Designing a minibinder for a bacterial sterol-binding protein

How can a small protein cover a surface where greasy leucine, methionine and valine side chains lie among lysines and polar groups? Burying the greasy parts is favorable, but a polar group stripped of water needs a new partner. This is the problem posed by a largely helical site on a sterol-binding protein from the Terrabacteria group. All structures and outcomes here are computed, not measured, with each effect on binding judged from a predicted interface.

Target sequence: MSDQKSILSCMGCLCLANATTERMVNMEGSLKYLSPEWRNEVHERLSTQLDPEKMNYATTSLVSVYSNCPDGKDRYFLVNCANGVLGDVIVGEGEPPEAEFSIAGDYDVFAKMSRGELGAQAALMSGKLKIKGNMVKALKLSSVADRFNRIIATVPTEF

Starting binder, 85 residues: NNEDEKDDEGFSYEEQLLVYVIIGRSTKNIMERFGVSESRVRRLKRKKREKGLYKIYQELLENADKYSDEEFKEKLLKIARKLLQ

Each variant carries swaps in the binder and is compared with the parent sequence, meaning the best design up to that point.

1. Problem: True or false: Asp8Pro with Ala64Leu is predicted to weaken binding. Solution: True, predicted binding is weaker. Proline restricts a binder loop and leucine adds bulk to helix 4. Neither this variant nor the starting design can be placed reliably on the target, so no contacts explain the decline. The start remains the parent sequence.

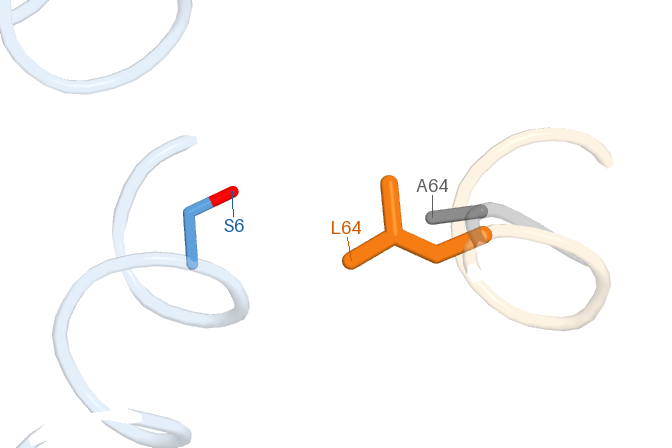
Ala64Leu near target Ser6, with the old binder laid onto the new pose; close-ups show old side chains in gray, new ones in orange and target residues in blue. Only one of the repeated predictions is pictured each time, with dashes for its possible hydrogen bonds; the text follows the consensus of the predictions, so the two can differ.

2. Problem: How does the Glu9Ile, Ile23Leu variant compare with the parent sequence in predicted affinity? Solution: It falls short. One swap removes a charge from a binder loop, and the other moves a side-chain branch in helix 1. The binder's placement is again too uncertain to supply a reason, and both swaps are dropped.

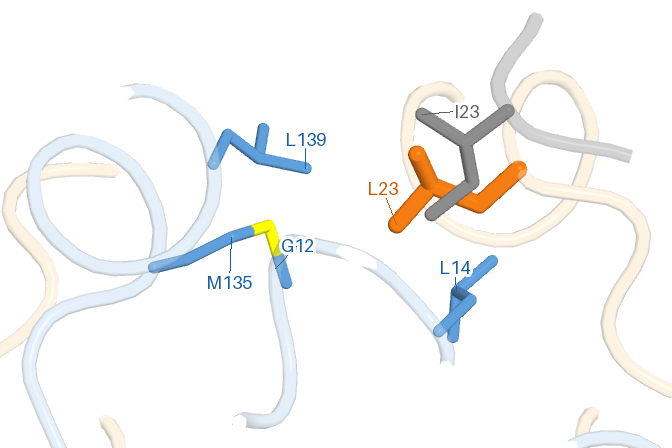
Ile23Leu with target Gly12, Leu14, Met135 and Leu139.

3. Problem: Might the Gln16Arg, Asp65His variant be expected to bind more poorly? Solution: No; it is expected to bind far better. A credible binding arrangement now emerges. Arg16, in helix 1, forms a salt bridge with target Asp3, and His65, in helix 4, rests against target Asn56. Pairing opposite charges may help orient the binder, although the gain cannot be assigned to either swap alone. Both enter the parent sequence.

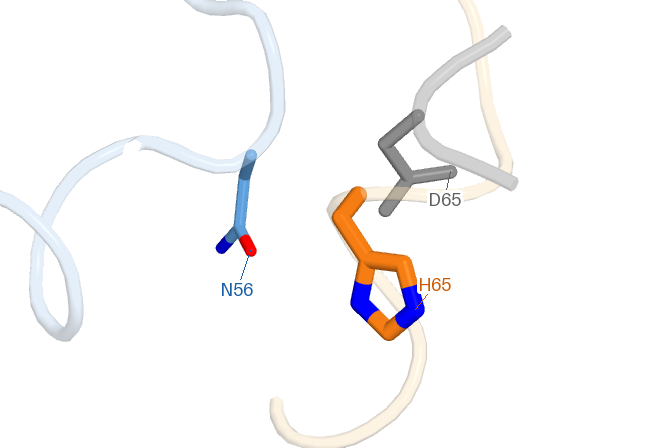
Asp65His with target Asn56.

4. Problem: True or false: Glu9Met with Asn29Thr gives a weaker binder in the prediction. Solution: True, much weaker, and the defined binding arrangement dissolves. Despite lying near the like charge of target Asp3, the binder's Glu9 hydrogen-bonds to target Asn134 and the backbone of Met135 and Val136. Asn29, in helix 2, has no lasting partner. Methionine cannot replace a carboxylate's hydrogen bonds, which plausibly contributes to the loss. Neither swap is kept.

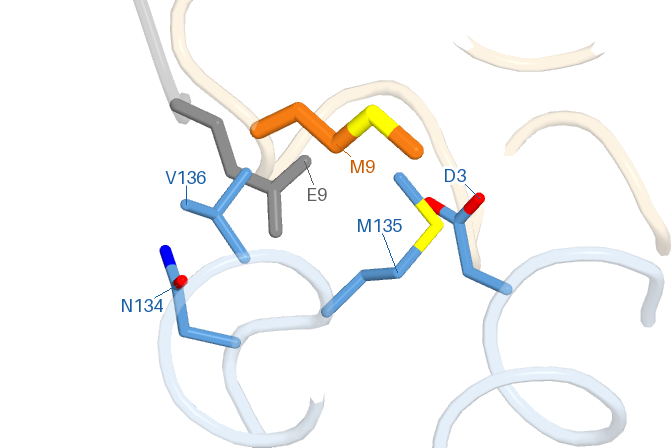
Glu9Met with target Asp3, Asn134, Met135 and Val136, the variant laid onto the earlier design's pose.

5. Problem: How does the predicted affinity of the Arg25Phe, His65Phe variant compare with that of the parent sequence? Solution: It matches closely. Arg25, in a binder loop, sits beside the similarly charged target Lys5, whereas Phe25 lies against target Leu124 and Met125. Phe65 keeps the contact with Asn56. The binder repositions, bringing its Leu61 to target Leu139 but breaking its Tyr20 hydrogen bond to Asp3 and Asp69 salt bridge to Lys137. Gains and losses may cancel, and the parent sequence stands.

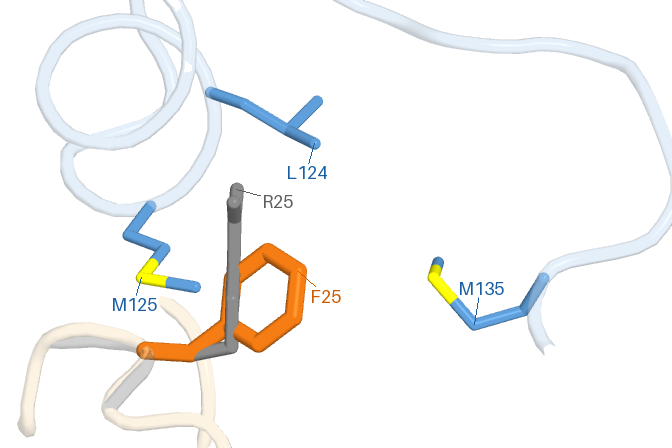
Arg25Phe with target Leu124, Met125 and Met135, the old binder laid onto the new pose.

6. Problem: Might Tyr57Leu with Lys73Phe be expected to impair binding? Solution: Yes, poorer binding is expected. Position 57, in helix 4, only grazes target Leu139 with either side chain. In helix 5, Phe73 keeps the lysine's contact with target Val136 and adds Lys137. The binder settles differently, gaining nonpolar contact with Met135 and Leu139, but its Glu9 loses its hydrogen bonds to the target backbone. That may be a poor trade, and the swaps are discarded.

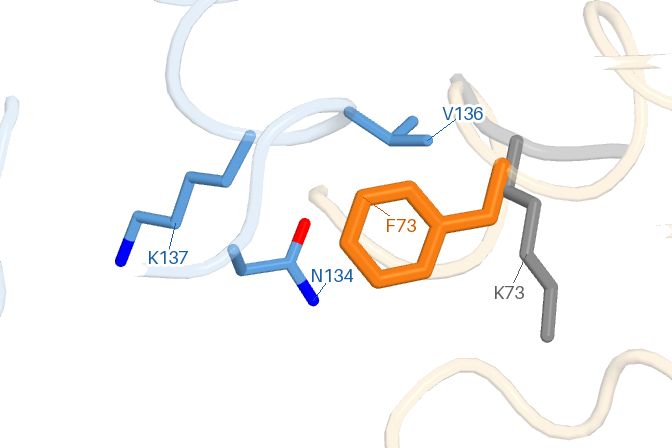
Lys73Phe with target Asn134, Val136 and Lys137.

7. Problem: True or false: Arg25Asn with His65Thr lowers predicted affinity. Solution: True, it is lower. Asn25 ends the repulsion with target Lys5 but scarcely reaches Met125, while Thr65 meets target Asn56 through a backbone hydrogen bond. As the binder moves, its Tyr20 and Asp69 lose their polar links to target Asp3 and Lys137. Removing a repulsion seems insufficient when little new packing offsets such losses. The parent sequence is unchanged.

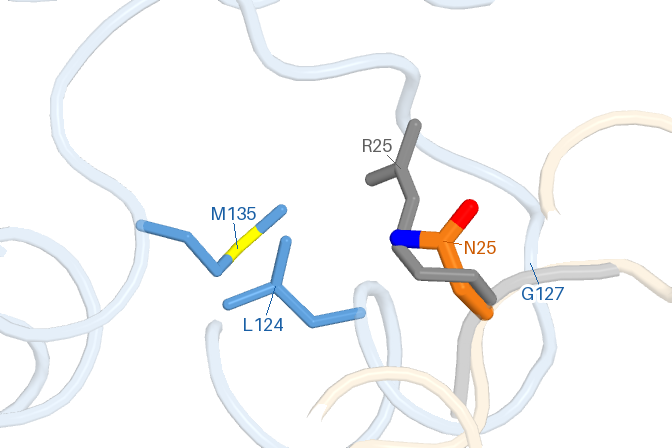
Arg25Asn with target Leu124, Gly127 and Met135, the old binder laid onto the new pose.

8. Problem: Where does the Arg16Glu, Arg25Leu variant stand against the parent sequence in predicted affinity? Solution: It falls far short. Reversing the charge at position 16 removes the salt bridge with target Asp3 and leaves Glu16 unpartnered. Leu25 trades target Lys5 for Met125, and the displaced binder gains contacts with Gln121. However, its Glu9 lets go of the target backbone and its Tyr20 of Asp3. These polar losses probably outweigh the gains, and neither swap carries forward.

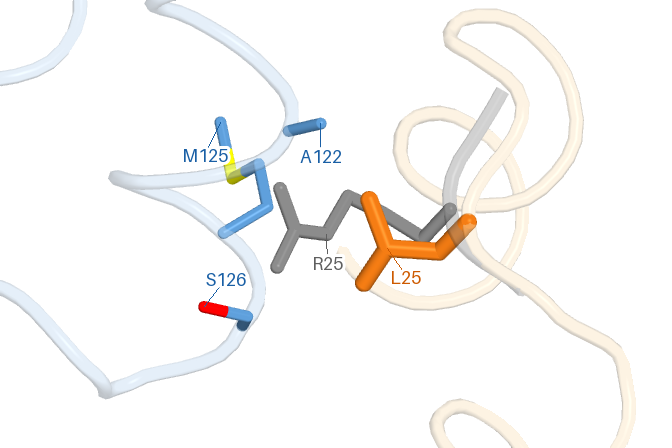
Arg25Leu with target Ala122, Met125 and Ser126, the old binder laid onto the new pose.

9. Problem: Might the Arg25Tyr, Asn29Val variant be expected to bind more poorly? Solution: No; much better binding is expected. Tyr25 leaves target Lys5 for Leu124 and Met125, and Val29 meets Ser126 where asparagine had no partner. In the adjusted fit, binder Ser26 forms a backbone-to-backbone hydrogen bond with Met125, while binder Phe11 and Val19 cover Met135. The Glu9 bond to Val136, the Tyr20 bond to Asp3 and the His65 contact with Asn56 disappear. Together, the swaps seem to seat this binder segment snugly against the target helix, and both join the parent sequence.

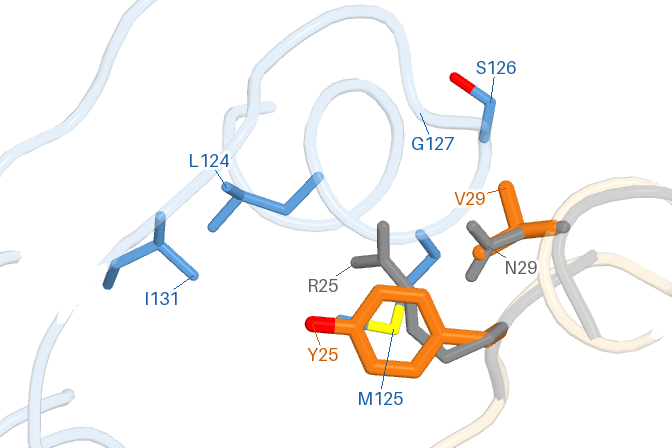
Arg25Tyr and Asn29Val with target Leu124, Met125, Ser126, Gly127 and Ile131, the old binder laid onto the new pose.

10. Problem: True or false: Tyr25Arg with Lys55Arg is predicted to weaken binding. Solution: True, and greatly. Arg25 still touches target Met125 and hydrogen-bonds to its backbone, but gives up Leu124. Binder Ser26, Val29 and Val19 also lose their holds on Met125, Ser126 and Met135, though His65 regains Asn56. Position 55, in helix 4, stays clear of the target with either residue, so losing the tyrosine is the likelier cause. The parent sequence is retained.

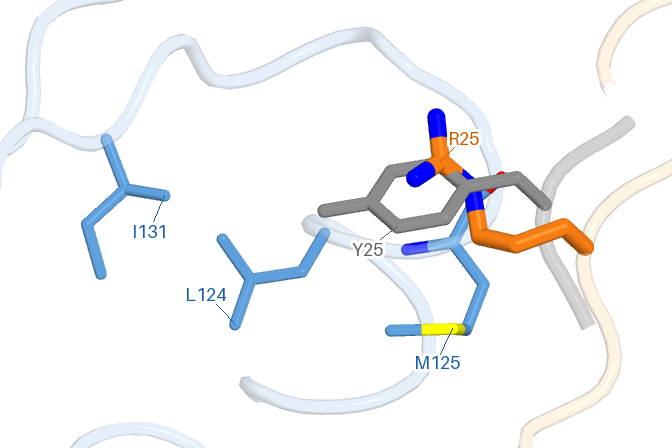
Tyr25Arg with target Leu124, Met125 and Ile131.

11. Problem: How does the Tyr67Lys, Lys73Tyr variant compare with the parent sequence in computed affinity? Solution: It is far behind. Loop position 67 keeps its backbone hydrogen bond to target Lys140. Tyr73 preserves the contact with target Val136 and even adds a hydrogen bond to Asn134. The contacts do not explain the decline, and both swaps are set aside.

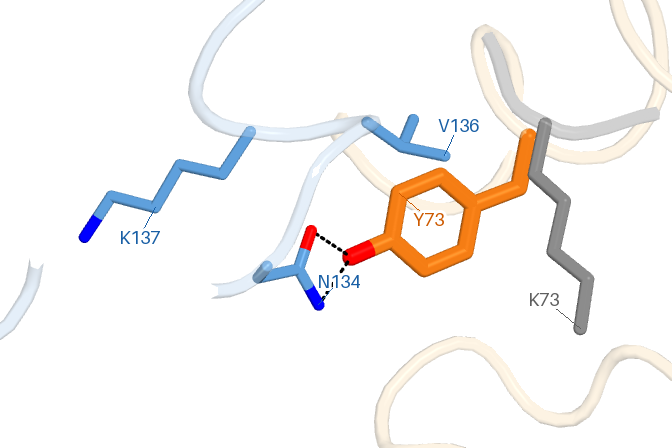
Lys73Tyr with target Asn134, Val136 and Lys137.

12. Problem: Might Tyr25Arg with Ala64Ser be expected to reduce affinity? Solution: Yes, a large reduction is expected. Arg25 only brushes target Leu124 and Met125. Ser64 exchanges alanine's packing against target Lys140 for a hydrogen bond to its backbone, and binder Glu9 regains its bond to Val136. As in variant 10, however, binder Ser26 and Val29 come away from the target, suggesting that Tyr25 supports its neighbors. Neither swap is adopted.

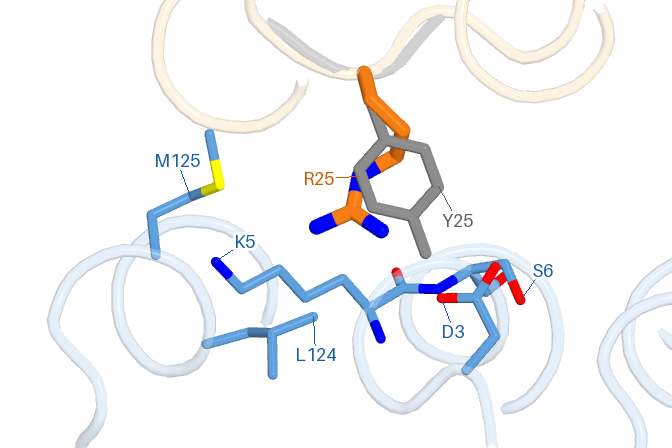
Tyr25Arg with target Asp3, Lys5, Ser6, Leu124 and Met125, the old binder laid onto the new pose.

13. Problem: True or false: Glu9Phe with Arg16Gln makes a weaker binder in the prediction. Solution: True, it becomes weaker. Phe9 lies against target Asn134 and Val136 but cannot make glutamate's hydrogen bonds to Asn134 and the Met135 backbone. Arg16, which in this parent sequence merely skims target Met135, gives way to a glutamine with no lasting contact. The result fits a preference for a hydrogen-bond acceptor at position 9, without isolating it. Both swaps are dropped.

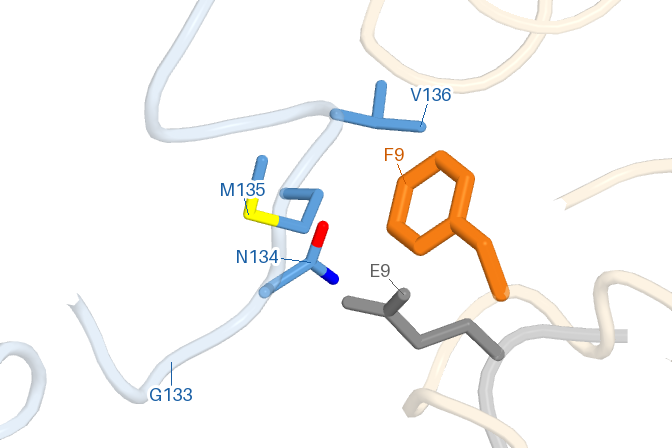
Glu9Phe with target Gly133, Asn134, Met135 and Val136.

14. Problem: How does the predicted affinity of the Tyr25Ile, Asp69Pro variant measure up to the parent sequence? Solution: It falls far short. Ile25 abandons target Leu124 and Met125 and only grazes Gln4. Pro69, in helix 5, cannot keep aspartate's salt bridge with target Lys140. The binder moves, its Val29 slipping from Ser126 to Met125 and its Ser26 losing the backbone bond. New contacts from binder Ala64 and His65 apparently cannot compensate for disruption in two separate regions. The parent sequence stays.

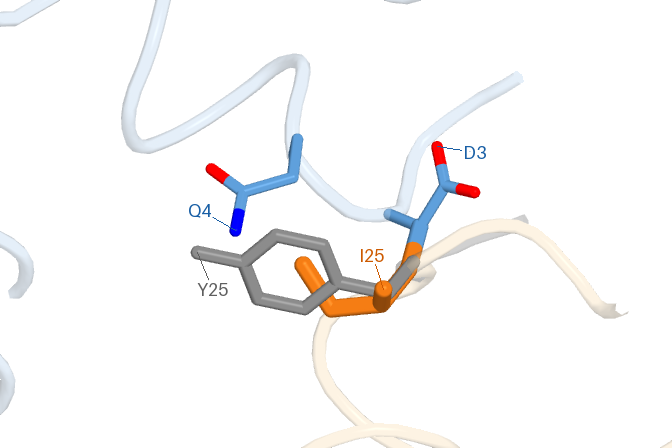
Tyr25Ile with target Asp3 and Gln4, the old binder laid onto the new pose.

15. Problem: Might the Arg16Gln, Tyr25Phe variant be expected to bind more poorly? Solution: Yes, far poorer binding is expected. Phe25 covers target Leu124 and Met125 as tyrosine does. Gln16 loses arginine's light touch on target Met135, and binder Phe11 and Val19 also leave that methionine. Variant 13 shares Arg16Gln and declines less, hinting that the tyrosine hydroxyl matters, but no hydrogen bond from it appears and the two swaps cannot be separated. Neither is kept.

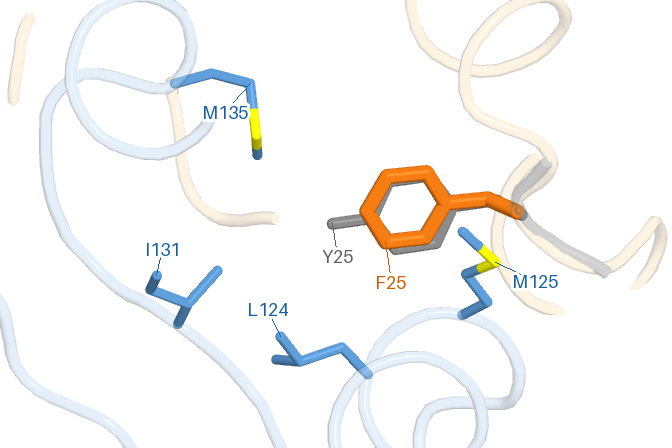
Tyr25Phe with target Leu124, Met125, Ile131 and Met135.

16. Problem: True or false: Val19Phe with Leu76Trp weakens predicted binding. Solution: True, by a wide margin. In helix 1, Phe19 extends valine's contact with target Met135 to Val136 and Leu139. In helix 5, Trp76 leans on Val136, whereas leucine lightly touches Leu139. Binder Phe11, meanwhile, loses Met135. Two large rings may crowd a patch that smaller residues already fit. The parent sequence is unchanged.

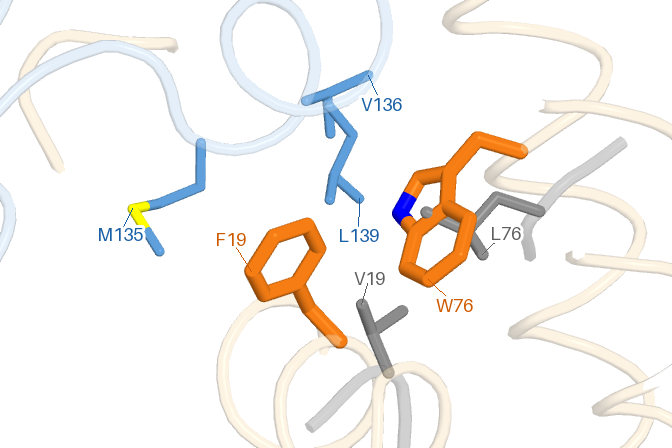
Val19Phe and Leu76Trp with target Met135, Val136 and Leu139.

17. Problem: How does the Arg16Phe, Val29Gln variant compare with the parent sequence in predicted affinity? Solution: It is much weaker. Phe16 makes fuller contact with target Met135, but Gln29 leaves Ser126 and just brushes Gln121 and Met125. The binder changes position, pulling its Tyr25 off Leu124 and Met125 and breaking the Ser26 backbone bond. A longer, polar residue at 29 may unseat this segment, though Phe16 could also drive the movement. Both swaps are discarded.

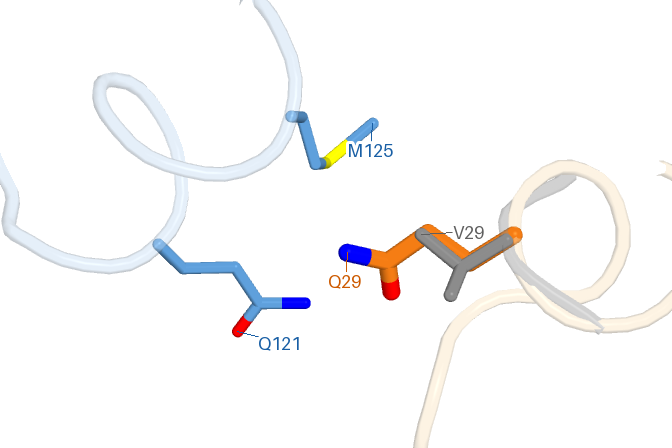
Val29Gln with target Gln121 and Met125, the old binder laid onto the new pose.

18. Problem: Might the Tyr57Trp, Ser68Asp variant be expected to bind more poorly? Solution: No; expected binding is similar. Trp57 turns tyrosine's glancing contact with target Leu139 into a firmer one. Loop residue Asp68, like serine, only skims target Lys140 and forms no salt bridge. These positions appear to tolerate the swaps without benefiting, so the parent sequence stands.

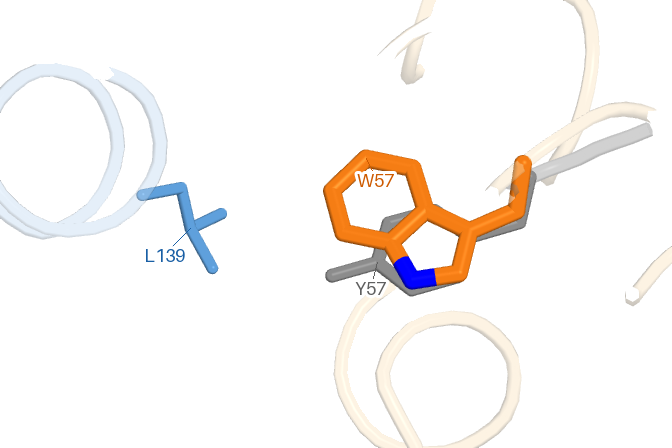
Tyr57Trp with target Leu139.

The best design overall is variant 9, carrying Gln16Arg, Arg25Tyr, Asn29Val and Asp65His. Its interface is predicted with confidence, and its computed binding is far better than that of the start.

Final sequence: NNEDEKDDEGFSYEERLLVYVIIGYSTKVIMERFGVSESRVRRLKRKKREKGLYKIYQELLENAHKYSDEEFKEKLLKIARKLLQ

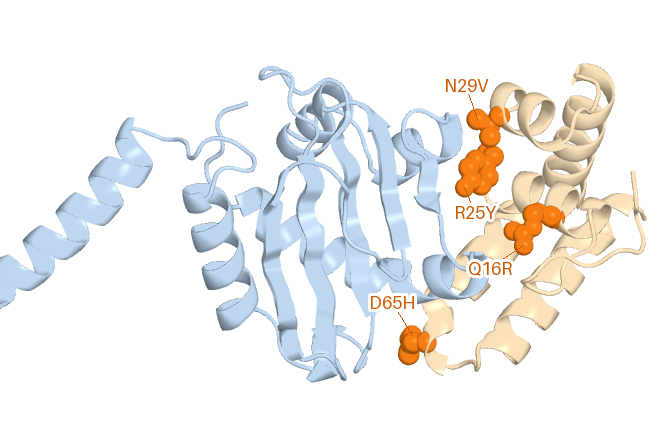
The whole final complex, with the target pale blue, the binder pale orange and side chains that differ from the start as orange spheres.

What does this target want from a binder? At target Leu124, Met125 and Ser126, the predictions favor tyrosine at binder position 25 and a compact nonpolar valine at 29, with the Ser26 backbone hydrogen-bonded to Met125. Over target Met135, Val136 and Leu139, they favor a fitted hydrophobic cover from binder Phe11, Val19, Ile23, Leu61 and Phe72, with Lys73 alongside Val136.

Polar partners complete the modelled interface. Binder Glu9 accepts hydrogen bonds from target Asn134 and the Met135 backbone. Target Lys140 meets the binder's acidic Asp69, small Ala64 and the backbone of Tyr67. Arg16 is worth retaining despite its light contact, since every variant replacing it has weaker predicted binding.

The predictions discourage replacing Tyr25, putting nonpolar residues at 9, enlarging 19 and 76 together, placing a ring at 73 or losing the acid at 69. Because all swaps come in pairs, these single-position preferences remain inferences. Overall, the predictions favor preserving the fit at both hydrophobic patches over gaining an extra contact at one.